User: The target is a STAS domain-containing protein from Magnetospirillum, possibly just one domain of it, and the binder is a nanobody.

Target: MQYKVQNDGNIALVVLEGQLDFSANDTFEKLLDTLKSSKPAKLVFDLSGLTTIDSVGLGLLYIASEDLQGVPVVLRNPQGYVARLLDLTDASKMFQIERM

Starting design: QVQLVESGGGLVQAGDSLRLSCAASGRTESISLMGWFRQAPGKERERVASIFTDGLWIDYADSVKGRFTISRDNAKRTLYLQMNTLKPEDTAVYYCAALAPDGALYWGQGTQVTVSS

Here is the predicted structure of the unmutated complex.
């Protein structure tokens, strides 16, 4: 998994690419440390470059929501397999899902 | 290719229990997410429960939480739905589904559950 953080004022935009699974665990943990330090008012994960996600990857997104308590977390532009997995796990209960 | 076959449906009274089974065959090794759906007459198909085949993540629709339990026996390639405290509103055709790596959904033919008051 690769990521880029693009800040726009108080909004943290994180562009994710590749696979959000167990192999992403260390990288995602470092990302969360950065986000907690910057204290954004809103967190956006751009998923347009994400090709797959599994149970571990979904759990990492939930941890981000818990760690940044009070900060709205938006999942933007999921594609293909990822979009269907998020739908089948009813991720919209926890996250706002945007398609642009 | 994956084939899914549901069984265990029937006619029961409100308050009864049923257990549905979904036998999976074919190339099932690449399937990581499965679920149960249902469709009542004149309504859209709705998700009932979902499970990752690794057992680490399970989710339920609000309407069935506390009454239904999804589970999977990996050795038998079988998905289960234990349905307790059935209500007339649970009357539907119940479908097993599997998400393929290419994003396609595989569906079973369905099993009828009818709950009379």
């Amino acid at each position: 998994m690769q990521y880029k953080v693009q800040n726009d004022g108080n909004i943290a935009l994180v562009v994710l690419e590749g696979q959000l699974d167990f192999s992403a665990n260390d990288t995602f943990e470092k990302l969360l440390d950065t986000l907690k330090s910057s204290k954004p008012a809103k967190l956006v994960f751009d998923l347009s470059g994400l090709t797959t996600i599994d149970s571990v990857g979904l759990g990492l997104l939930y941890i981000a929501s818990e760690d940044l308590q009070g900060v709205p977390v938006v999942l933007r532009n999921p594609q293909g397999y990822v979009a269907r997995l998020l739908d089948l796990t009813d991720a919209s209960k926890m996250f706002q899902i945007e398609r642009m | 290719q994956v084939q899914l076959v549901e069984s265990g449906g029937g006619l029961v009274q409100a308050g009864d229990s049923l257990r549905l089974s979904c036998a999976a065959s074919g190339r099932t090794e690449s399937i990581s997410l499965m679920g149960w759906f249902r469709q009542a007459p004149g309504k859209e198909r709705e998700r009932v429960a979902s499970i990752f085949t690794d057992g680490l993540w399970i989710d339920y629709a609000d309407s069935v939480k506390g009454r239904f339990t999804i589970s999977r026996d990996n050795a038998k390639r079988t998905l289960y739905l234990q349905m307790n405290t059935l209500k007339p509103e649970d009357t539907a055709v119940y479908y097993c589904a599997a998400l393929a790596p290419d994003g396609a959904l595989y569906w079973g033919q369905g099993t009828q559950v009818t709950v009379s008051s």

How does the design sit?

Advisor: Every structure here is modelled, and each effect on binding comes from computation, not experiment. Numbering runs sequentially along each chain, not by an antibody scheme.

Binder L33, F37, L99 and L105 gather around target L88, with L99 also reaching Y81, R84 and L85 on the same helix. In CDR2, F52 and W57 cover a neighboring patch that includes target S55, L58 and T89. Hydrogen bonds and salt bridges line the edges. This design is our first reference.

User: Binder F52 lies against target D54, S55, L85 and T89. Would F52E be preferred over the reference?

Advisor: No, the reference is predicted to bind better. The mutant has no reliable placement, so its contacts are unknown. A carboxylate probably suits neither greasy target L85 nor acidic target D54.

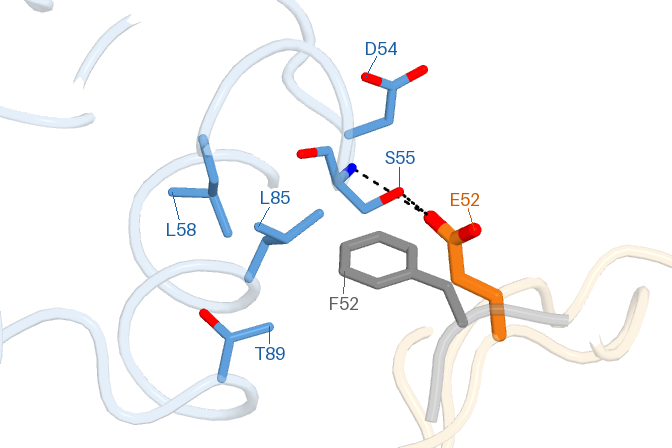
F52E near target D54, S55, L58, L85 and T89, with the old side chain gray, the new one orange and target residues blue. Only one of the repeated predictions is pictured each time, with dashes for its possible hydrogen bonds; the text follows the consensus of the predictions, so the two can differ.

User: The binder's own D54, in CDR2, hydrogen-bonds to target S55. Is D54E better, worse or equivalent?

Advisor: A worse binder, by prediction. Glutamate only grazes S55, and binder W57 loses target Y62. The extra methylene likely carries the carboxylate out of bonding position.

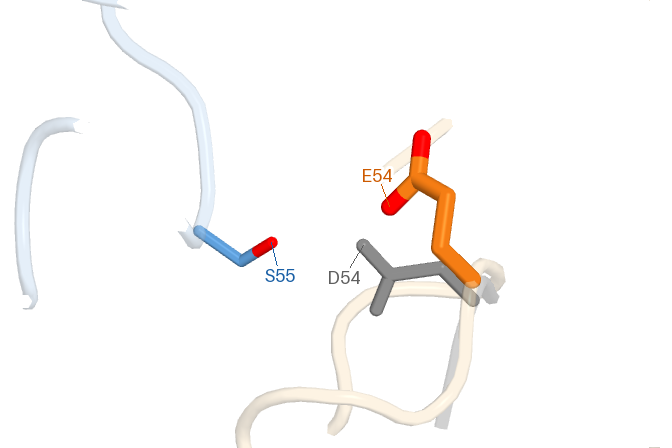
Binder D54E beside target S55.

User: L105, in CDR3, touches target L88. Does L105D strengthen or weaken the complex?

Advisor: It strengthens the modelled complex and becomes the reference. Aspartate forms a salt bridge with target R84. Binder W107 now meets L88 and binder R47 meets T89, while W57 loses target Y62. The charge pair may help, but the gain could also come from that resettling.

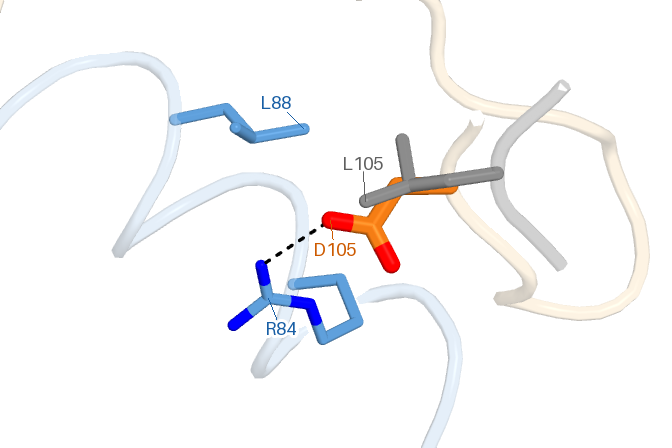
L105D with target R84 and L88.

User: P101, also in CDR3, just brushes target Y81. Would you call P101W stronger or weaker?

Advisor: Stronger in the prediction, so it is carried forward. Tryptophan rests against Y81, and its broad ring plausibly buries surface that proline cannot reach. That appears to outweigh binder L33 losing target L85 and F52 losing T89.

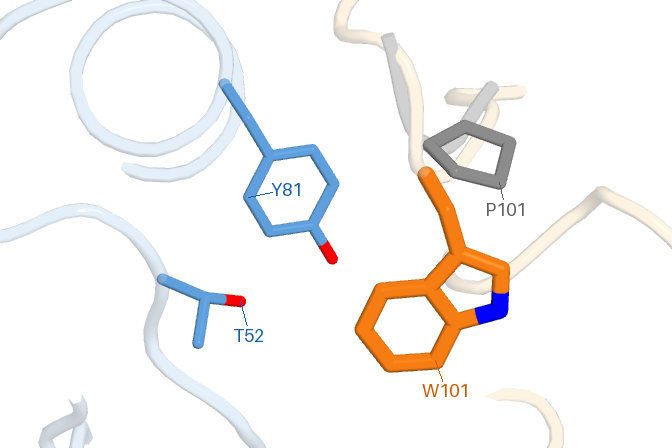
P101W with target T52 and Y81.

User: Binder F52 now contacts target D54, S55, L58 and L85. Does F52N bind more or less avidly?

Advisor: Much less avidly, as computed, with no trustworthy pose. Asparagine is neutral, so unwanted charge cannot be the whole problem at this position. Losing the large nonpolar ring is the likelier common cause.

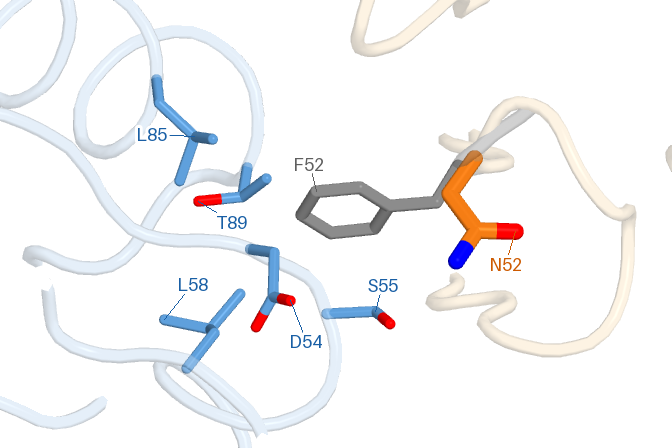
F52N, laid onto the earlier design's pose, with target D54, S55, L58, L85 and T89.

User: S32, in CDR1, hydrogen-bonds to target Y81, and F52 fills that same patch. Would S32A/F52L be preferred?

Advisor: No, the reference is expected to bind far better, and the mutant's docking is uncertain. A hydroxyl and an aromatic ring disappear together, so this pair alone cannot assign the blame.

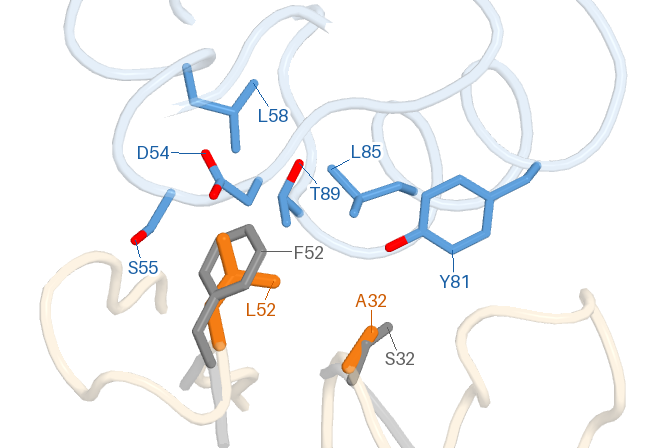
S32A/F52L with target D54, S55, L58, Y81, L85 and T89.

User: L99, in CDR3, nestles among target Y81, R84, L85 and L88. How do you evaluate L99W?

Advisor: A far worse binder in the model, with no dependable arrangement on the target. Leucine seems closely fitted to this helix face, leaving too little room for an indole.

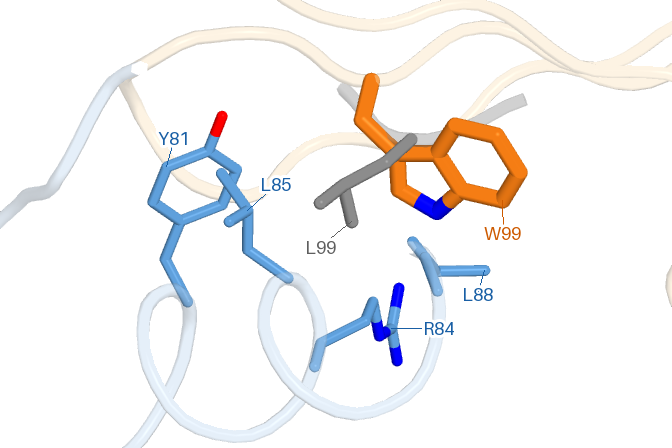
L99W with target Y81, R84, L85 and L88.

User: S50, in CDR2, hydrogen-bonds to the backbone of target L88 and touches T89. What does S50L do to the complex?

Advisor: It is predicted to weaken it greatly. Leucine still touches T89 but cannot make the hydrogen bond, and binder L33 loses T89. The spot probably needs a small polar group to satisfy the target backbone.

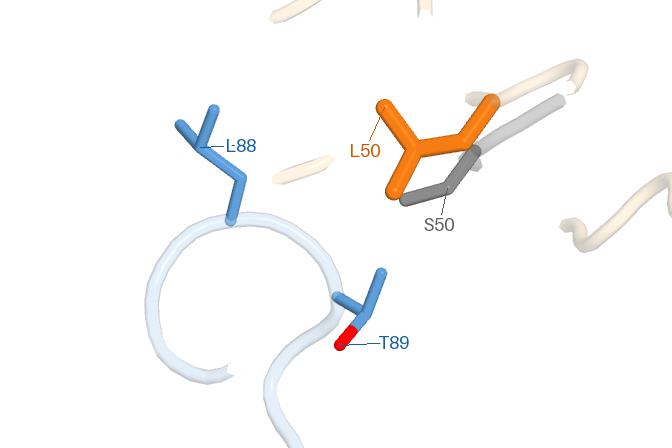
S50L with target L88 and T89.

User: Binder T53, in CDR2, has no stable target contact, and A100, in CDR3, only skims target Y81. Is T53V/A100L stronger or weaker?

Advisor: Stronger, as modelled, and both swaps enter the reference. Valine stays clear of the target and leucine still only skims Y81, so contacts do not explain the gain. Neither swap can be credited separately.

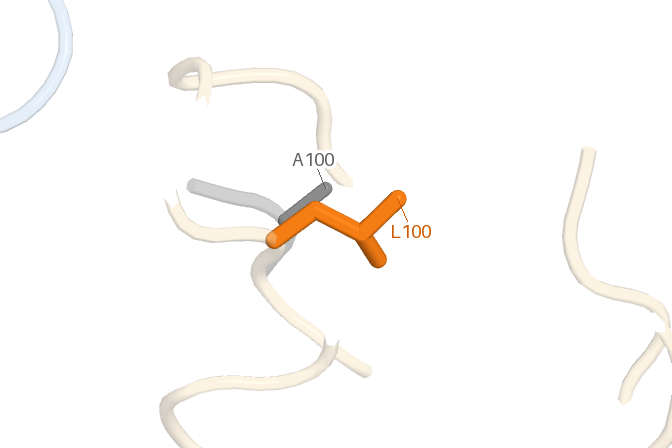
A100L, with no target residue close enough to draw.

User: E29, in CDR1, makes no lasting contact with the target. Is E29F more or less avid?

Advisor: Far less avid, the prediction says. Phenylalanine makes no lasting contact either, so the interface offers no explanation. An effect on loop shape or overall charge is possible, but speculative.

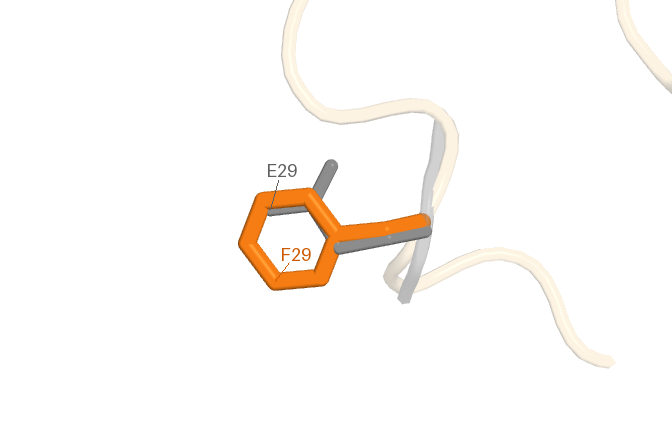
E29F, with no target residue near enough to show.

User: Binder S32 both hydrogen-bonds to target Y81 and leans against it. Would S32T be preferred?

Advisor: No, their predicted binding is about the same, so serine stays. Threonine keeps both interactions, though binder W101 slips off Y81. The shared hydroxyl presumably does the same job in either residue.

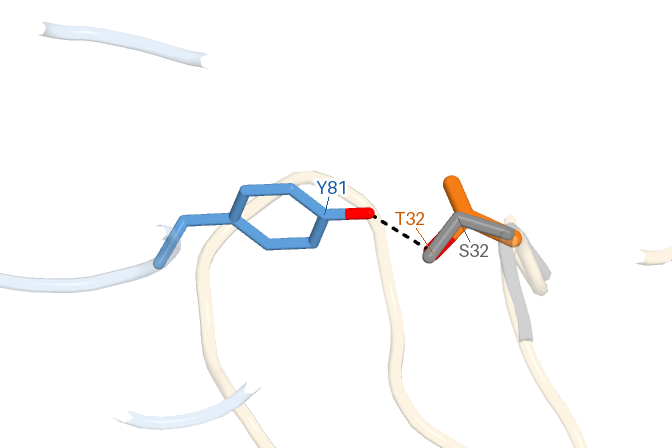
S32T beside target Y81.

User: Binder D105 forms a salt bridge with target R84. Is the reversal, D105L, better, worse or equivalent?

Advisor: Roughly equivalent by computation, and D105 remains. Leucine lies against R84 and L88, the backbone of binder G103 hydrogen-bonds to R84, and S50 loses target T89. These gains may offset the missing salt bridge. Aspartate's earlier advantage therefore seems to depend on the surrounding design.

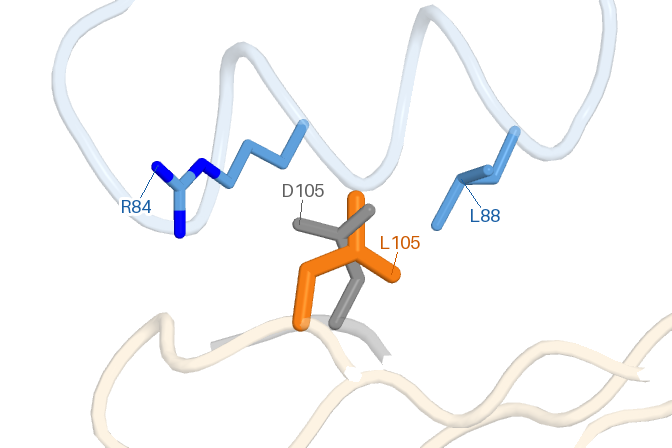
D105L with target R84 and L88.

User: L33, in CDR1, contacts target L88 and T89, while L100 hardly reaches Y81. Does L33Y/L100W strengthen or weaken the complex?

Advisor: It weakens the modelled complex sharply. Tyrosine adds target L85 and a hydrogen bond to the L88 backbone, but binder S50 loses its own bond to that backbone, and R47 leaves target D90. Binder W57 gains target G59, and W100 stays marginal. Tyrosine may be displacing S50, though the two swaps are not separated here.

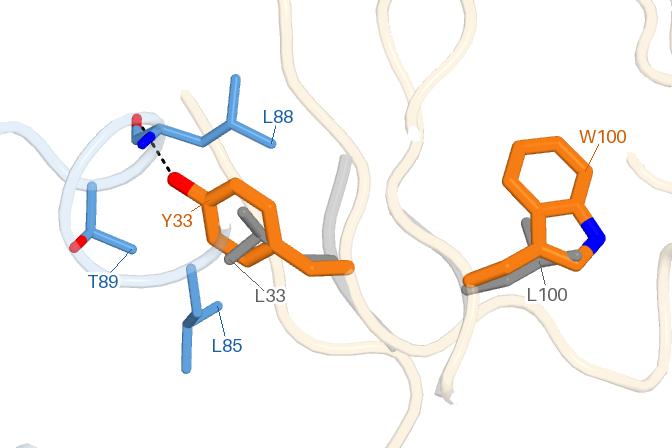
L33Y/L100W with target L85, L88 and T89.

User: Binder L100 sits at the fringe of target Y81. Would you call L100F stronger or weaker?

Advisor: Neither; predicted binding is comparable, and leucine is kept. Phenylalanine stays at the fringe, while binder L33 regains target L85. Tolerance of a ring here casts more suspicion on L33Y in the previous mutant, without clearing the larger tryptophan.

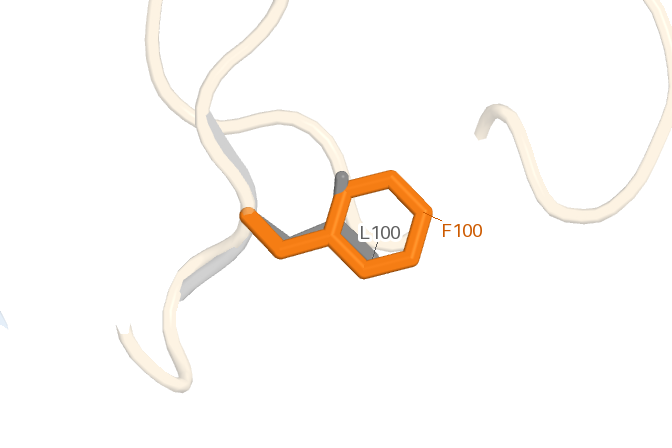
L100F, with no target residue within drawing range.

User: Binder L99 contacts target Y81, R84, L85 and L88, and W101 covers target D54 and Y81. Is L99V/W101R more or less avid?

Advisor: Its computed avidity is much lower. Valine keeps Y81 and L88 but falls short of R84 and L85. Arginine scarcely meets Y81 and forms no salt bridge with target D54, and binder S50 loses T89. Both swaps give up packing, so either or both could be responsible.

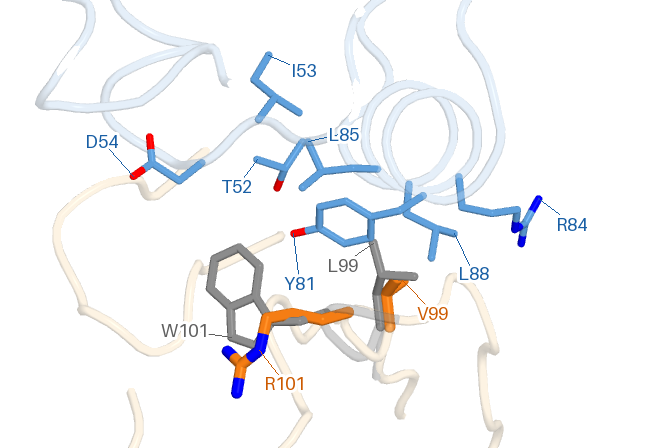
L99V/W101R with target T52, I53, D54, Y81, R84, L85 and L88.

User: Binder D54 still hydrogen-bonds to target S55. Would D54N be preferred?

Advisor: No, the model favors the reference. Asparagine has only a glancing contact with S55, and binder S50 loses target T89. With glutamate also falling short, the bond appears to need both aspartate's length and its charged carboxylate.

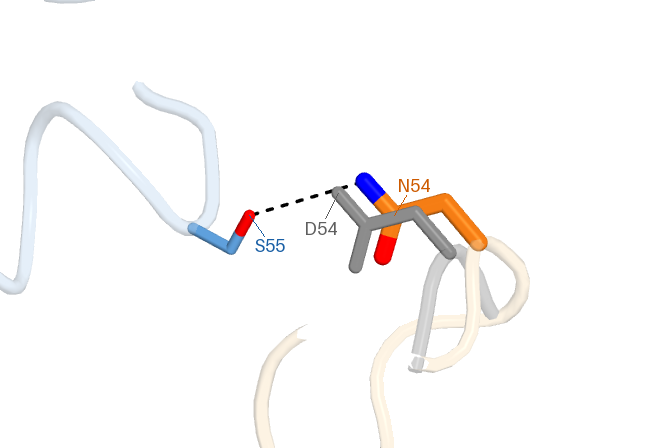
Binder D54N beside target S55.

User: Binder F52 spans target D54, S55, L58 and L85. How do you evaluate F52L alone?

Advisor: A much worse binder, by prediction. Leucine keeps the other contacts but misses L85. Binder L33 and W57 both lose target T89, and a salt bridge from binder R47 to target D90 does not compensate. Being nonpolar seems insufficient without the ring's size and shape. This swap could also account for the S32A/F52L result, leaving the effect of S32A unknown.

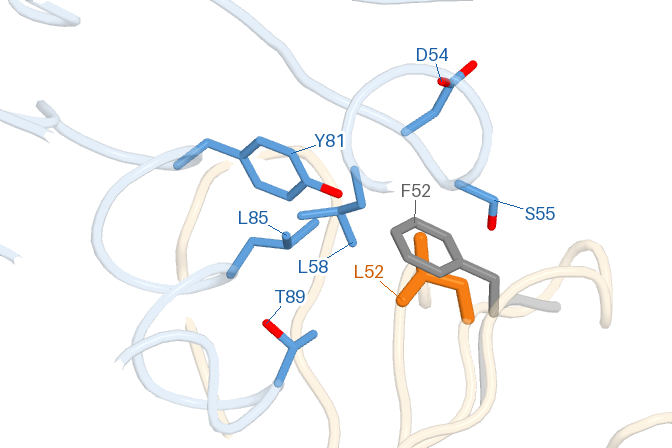
F52L with target D54, S55, L58, Y81, L85 and T89.

User: Binder L99 sits against target Y81, R84, L85 and L88. Does L99P strengthen or weaken the complex?

Advisor: It is expected to weaken it severely, and no convincing pose emerges. Proline lacks leucine's reach and constrains the backbone, so it may both vacate the site and distort CDR3.

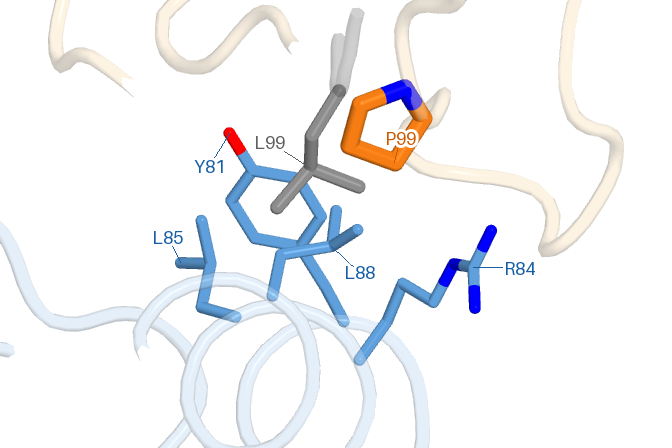
L99P with target Y81, R84, L85 and L88.

User: Which design is best overall?

Advisor: The one carrying T53V/A100L/P101W/D105 in place of the starting T53, A100, P101 and L105. It is predicted to bind far better than the start, with a confidently modelled interface.

Final design: QVQLVESGGGLVQAGDSLRLSCAASGRTESISLMGWFRQAPGKERERVASIFVDGLWIDYADSVKGRFTISRDNAKRTLYLQMNTLKPEDTAVYYCAALLWDGADYWGQGTQVTVSS

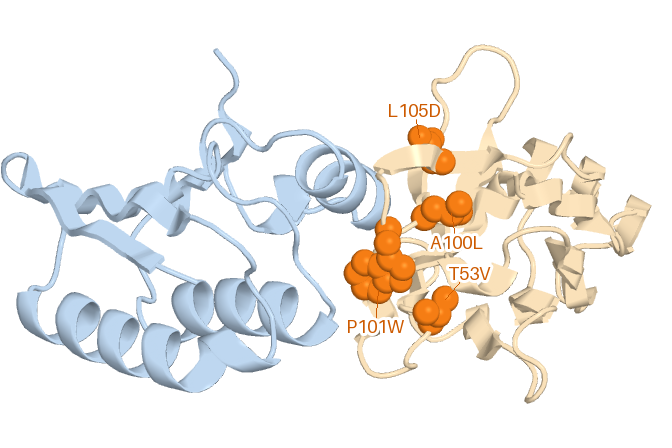
The whole final complex, with the target pale blue, the binder pale orange and side chains that differ from the start as orange spheres.

User: What does this target want from a binder?

Advisor: The predictions favor closely fitted nonpolar side chains over target L58, Y81, L85 and L88. That means phenylalanine at binder position 52, leucine at 99 and tryptophan at 101. Binder L33, F37, W57 and W107 complete this surface, though none is tested alone.

They also favor precise polar partners: binder S50 for the backbone of target L88, binder D54 for target S55, and serine or threonine at 32 for target Y81. Position 105 is more flexible, meeting target R84 with either aspartate or, in the final design's context, leucine. Binder V53 and L100 help as a pair for reasons the contacts leave open, and phenylalanine serves about as well at 100.

The predictions argue against smaller or polar residues at binder 52, tryptophan or proline at 99, leucine at 50, and even conservative swaps at 54. L33Y/L100W and L99V/W101R are also disfavored, and E29F warns that a residue without stable target contacts is not necessarily free to change.